Nanobody substitutions against ribosomal protein bL9

The target is the bacterial large ribosomal subunit protein bL9.

Target sequence: MRKEKGMKIILKEDVKGLGKAGAIVNVAEGYGRNFLLPQKKAVDATPDNLKKAEKEKKKEEEKQKHLIVDAQELAKKVNEYSITISRQVGEGEKMFGAVTSSDIAEALKKEGINIDKRQVYIEKPIKDLGLFQVPIKIHQDITSLLKVWIVKA

Starting nanobody, numbered sequentially along the chain: QVQLQESGGGLVQAGDSLRLSCTTSGSTFSDYDFGWFRQAPGEEREFGASISRGGVTNYADSVKGRFTISRDNAKNTVYLQMNSLKAEDTAVYYCAAWLAGRRPGGRIKVYWGQGTQVTVSS

All structures and binding effects described here were computed, and however plausible, they are predictions rather than measurements.

Round 1. Two substitutions were made in the nanobody's CDR3, G to A at position 101 and R to E at position 107. The G101 backbone had hydrogen-bonded to target Q133, while R107 lay against target D128 and F132 and hydrogen-bonded to the L129 backbone. Predicted binding was reduced, and no reliable pose emerged. A glutamate near D128 may have been repelled, but the two effects could not be separated here.

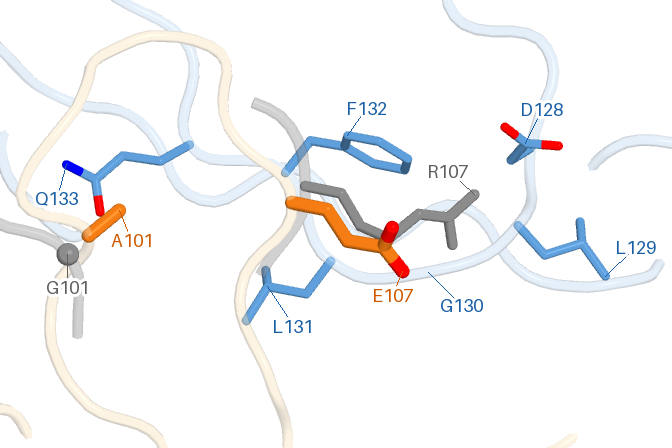
R107E and G101A near target D128 to Q133, with old side chains gray, new ones orange and target residues blue. These views use one predicted model apiece and draw its polar contacts as dashes; only those that persist from model to model count as bonds in the text.

Round 2. G to N at position 101 was paired with I to F at position 108. Besides the bond from G101 to target Q133, this involved I108, which made a backbone-to-backbone hydrogen bond with target L131 and rested against L131 and Q133. The pair came out behind the starting design in the prediction, without a dependable placement. Either larger side chain might have been hard to accommodate.

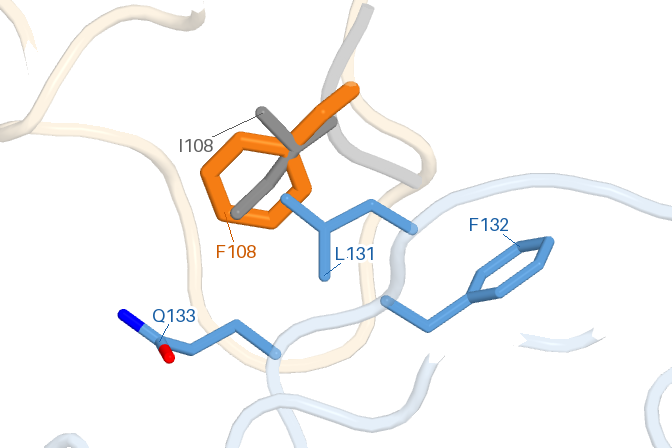
I108F beside target L131, F132 and Q133.

Round 3. R to E at position 107 was made alone, replacing the arginine beside target D128, L129 and F132. The modelled interaction got weaker, and the complex was again uncertain. This substitution was therefore sufficient for a setback, probably because it brought a negative charge close to D128.

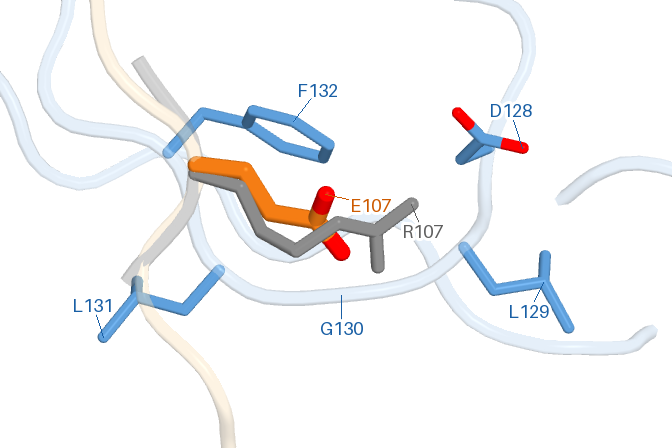
R107E with target residues D128 to F132.

Round 4. I to G at position 108 removed the side chain that had covered target L131 and Q133. Predicted binding fell sharply, and the nanobody could not be placed with confidence. Glycine can still make a backbone hydrogen bond, so the likely losses were hydrophobic contact and the stiffness that held this segment against L131.

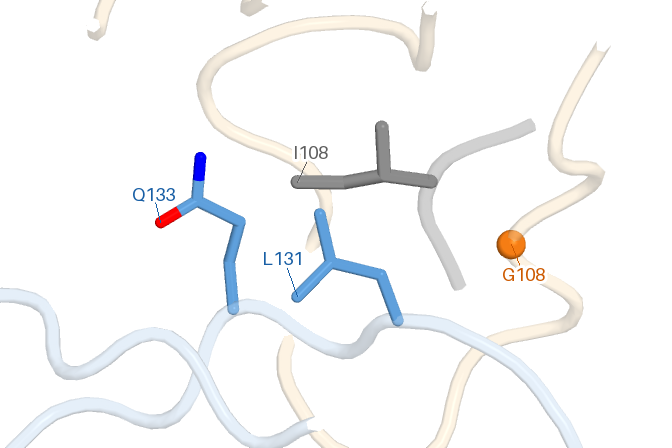
I108G next to target L131 and Q133.

Round 5. G to R at position 105 altered a CDR3 residue whose backbone had bonded to that of target Q133. Predicted binding was about the same. The arginine formed a salt bridge with target E123 and touched P135, but the backbone bond disappeared, as did the contact between binder P104 and P135. Gains and losses seemed to cancel, and the starting sequence remained the working design.

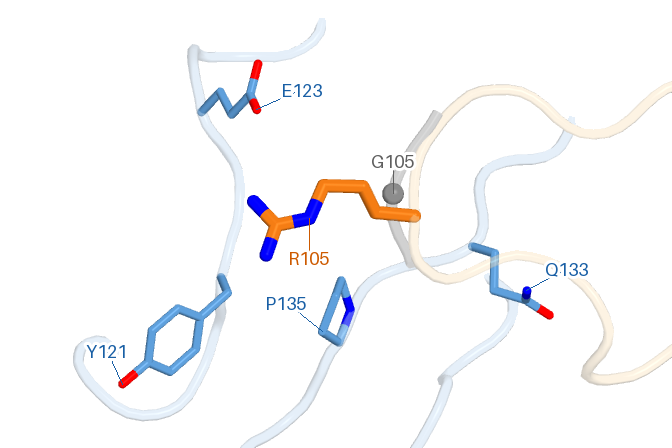
G105R among target Y121, E123, Q133 and P135.

Round 6. R to L at position 107 put a neutral, hydrophobic residue where arginine had met target D128, L129 and F132. The modelled interaction got much stronger, and this became the working design. Leucine gave up the L129 hydrogen bond but fitted against D128, G130 and F132. Binder P104 gained contact with target L145, and binder V110 with G130. Binder G101 and G106 lost their bonds to Q133, and a like-charge approach between binder D61 and target E111 vanished. A compact, uncharged side chain probably suited the patch by F132 and let the loop settle differently.

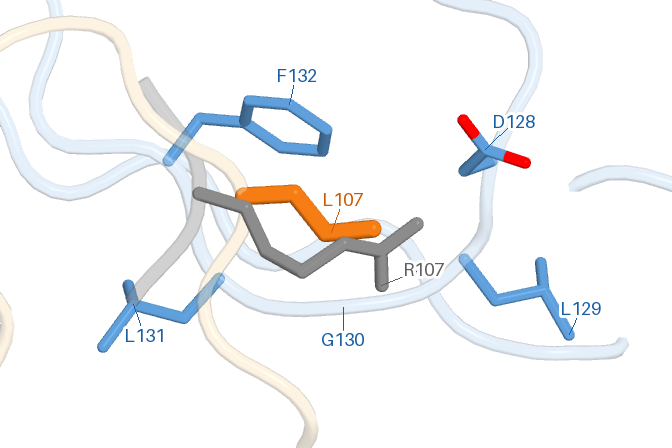
R107L with target residues D128 to F132.

Round 7. V to I at position 110 added one carbon to a CDR3 side chain nestled against target G130, L131 and W149. The variant came out far behind in the prediction, with no trustworthy pose. So large a response to so small an addition suggested that valine already filled the available space.

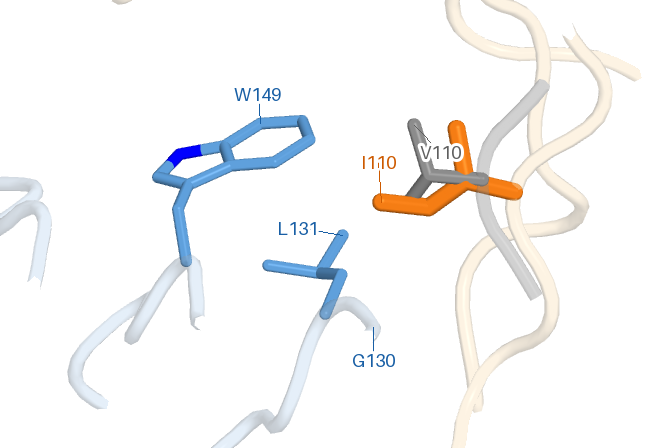
V110I beside target G130, L131 and W149.

Round 8. P to Y at position 104 replaced the CDR3 proline that leaned on target L145. Predicted binding was greatly reduced. Tyrosine touched both L145 and P135, so the contacts did not explain the drop. Proline restricts the backbone and may have been needed to shape the loop.

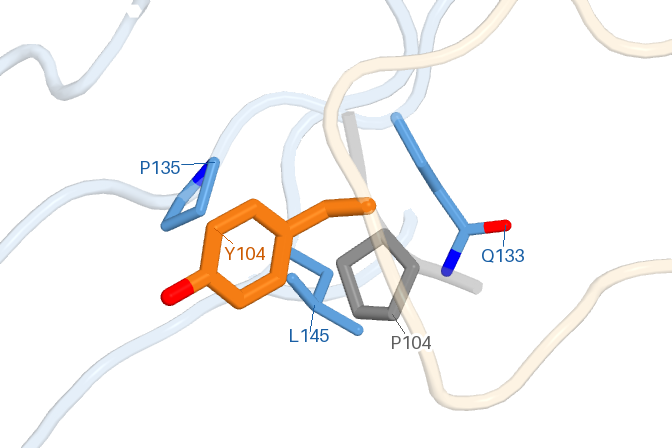
P104Y near target Q133, P135 and L145.

Round 9. G to N at position 106 added a side chain to a CDR3 residue that only grazed target L131, F132 and Q133. Predicted binding improved, and the substitution joined L107 in the working design. Asparagine merely brushed L131 and F132, offering no direct explanation. Replacing glycine may have made the loop less flexible.

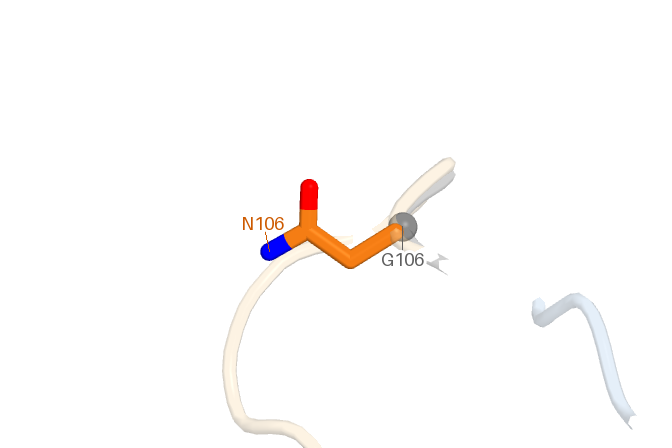
G106N, with no target residue close enough to be drawn.

Round 10. G to P at position 105 changed the residue still bonded, backbone to backbone, to target Q133. The modelled interaction became much weaker, and no convincing arrangement was found. Proline lacks an amide hydrogen and cannot adopt many of glycine's conformations, and either limitation could have disrupted the pairing.

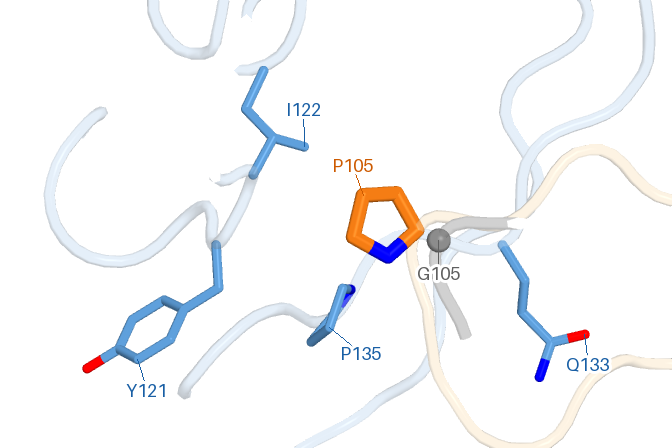
G105P near target Y121, I122, Q133 and P135.

Round 11. L to V at position 107 came with V to Y at position 110. The leucine had contacted target D128, G130 and F132, and the valine G130, L131 and W149. Together they fell far behind in the prediction and left the pose unresolved. Tyrosine was a plausible cause at a site that had not tolerated isoleucine, though neither substitution was tested alone.

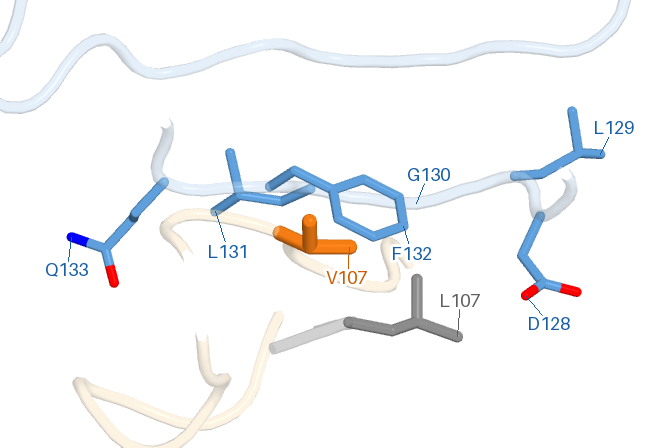
L107V by target D128 to Q133, with the variant laid onto the earlier design's pose.

Round 12. G to R at position 105 was repeated, now beside N106 and L107, with the glycine backbone again bonded to target Q133. Predicted binding dropped steeply, and the model gave no secure placement. The same substitution had been neutral in round 5, so the altered loop had probably come to depend more on glycine here.

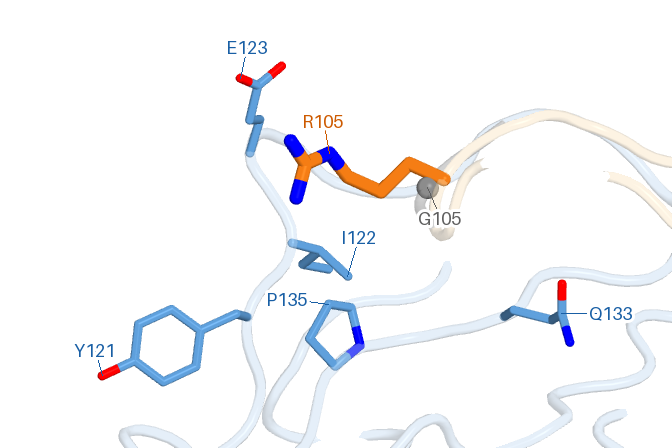
G105R among target Y121, I122, E123, Q133 and P135.

Round 13. P to Y at position 104 was also repeated, with the proline now touching target P135 as well as L145. Once more the modelled interaction was much weaker. Tyrosine kept L145 and exchanged P135 for Q133. Similar losses in both backgrounds supported the idea that proline's shape mattered more than additional aromatic surface.

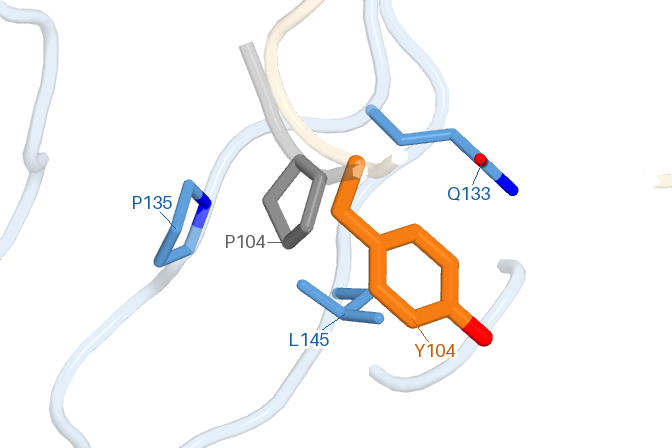
P104Y with target Q133, P135 and L145.

Round 14. W to H at position 98 was combined with N to Q at position 106, both in CDR3. The tryptophan had lain against target L131 and W149, while the asparagine skimmed L131 and F132. The pair came out ahead in the prediction and was carried into the working design. Each new residue kept its predecessor's partners. The backbones of binder G101 and R103 gained hydrogen bonds to target Q133, and binder I108 regained contact with it, while binder N58 lost its bond to the target E80 backbone. Closer engagement of Q133 may explain the gain, which could not be assigned to either substitution.

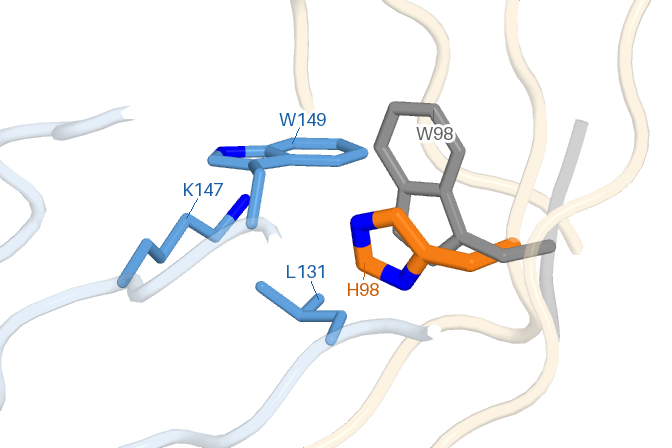
W98H beside target L131, K147 and W149.

Round 15. D to I at position 33, in CDR1, accompanied V to L at position 110. The aspartate had been in marginal contact with target K147, and the valine sat against G130, L131 and W149. Predicted binding was greatly reduced. I33 made no lasting contact, while L110 kept valine's partners. Binder F47 reached target W149 and binder P104 reached P135, but binder G101, R103 and I108 all lost their contacts with Q133. The bulkier leucine may have shifted the loop, although a contribution from I33 could not be excluded.

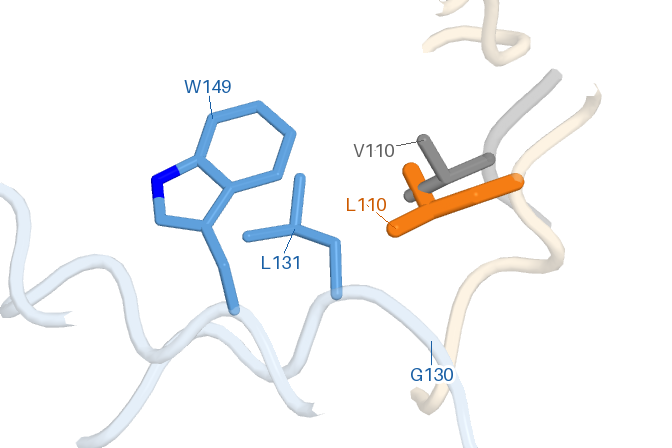
V110L against target G130, L131 and W149.

Round 16. L to T at position 107 put a smaller, polar residue in place of the leucine contacting target D128, G130 and F132. Predicted binding was essentially unchanged, and leucine was retained. Threonine kept only the F132 contact, and binder G105 lost its backbone bond to Q133. The site apparently did not require a strongly hydrophobic residue, so leucine's earlier advantage may have come largely from removing the long, charged arginine.

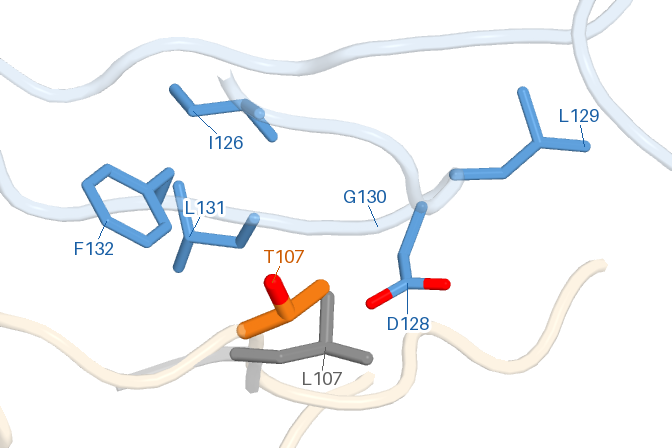
L107T with target I126 and D128 to F132.

Round 17. I to S at position 108 shortened the residue that paired with the target L131 backbone and touched L131 and Q133. The modelled interaction got far weaker. The nanobody adopted a different pose, with S108 hydrogen-bonding to target S82 instead. Together with the glycine result, this suggested that isoleucine's hydrophobic bulk held CDR3 in register.

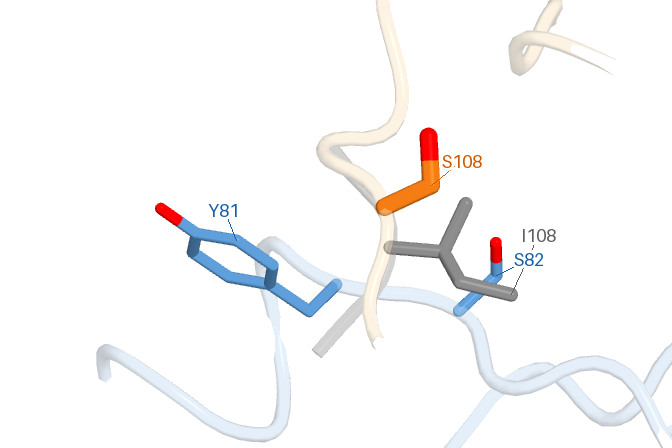
I108S near target Y81 and S82, with the old binder laid onto the variant's pose.

Round 18. D to Q at position 33 removed the charge from the CDR1 residue that just reached target K147. The variant finished about level in the prediction and was not kept. Glutamine found no stable partner, binder P104 gained contact with target P135, and binder G101 and R103 lost their bonds to Q133. Neither the aspartate nor those bonds seemed essential, so their loss alone was unlikely to explain round 15.

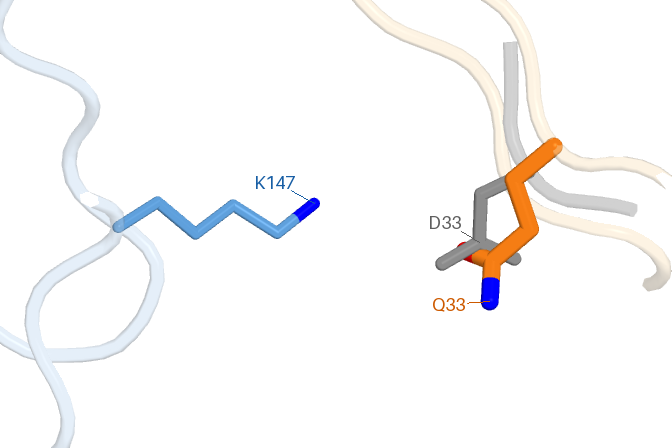
D33Q beside target K147.

The best design overall was that of round 14, carrying H98, Q106 and L107. Its predicted binding was much improved over the start, and its interface was modelled with confidence.

Final sequence: QVQLQESGGGLVQAGDSLRLSCTTSGSTFSDYDFGWFRQAPGEEREFGASISRGGVTNYADSVKGRFTISRDNAKNTVYLQMNSLKAEDTAVYYCAAHLAGRRPGQLIKVYWGQGTQVTVSS

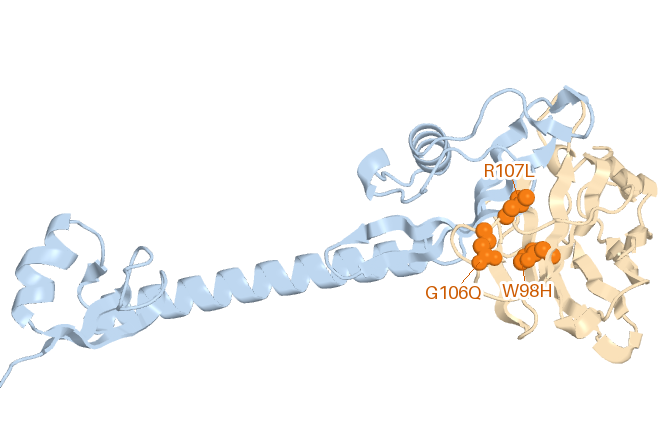
The final complex, with the target pale blue, the binder pale orange and side chains differing from the start as orange spheres.

The predictions favored a CDR3 lying along target G130 to Q133, held by backbone bonds from binder G105 to Q133 and from I108 to L131. Binder H98, I108 and V110 covered target L131, while H98, V110 and framework F37 met W149. Around this core, binder R102 and P104 touched L145, and framework E44, F47 and W112 reached target S86, S82 and T84, and V151, respectively.

Among the side chains tried, the models preferred isoleucine at binder position 108, valine at 110, proline at 104 and glycine at 105. Position 107, facing target D128 and F132, did best with a compact, uncharged residue, either leucine or threonine. Position 106 benefited from asparagine in place of glycine, and glutamine there was favored together with histidine at 98. The predictions argued against a negative charge at 107, a tiny side chain at 108, a larger one at 110, tyrosine at 104, and proline or, in the improved loop, arginine at 105.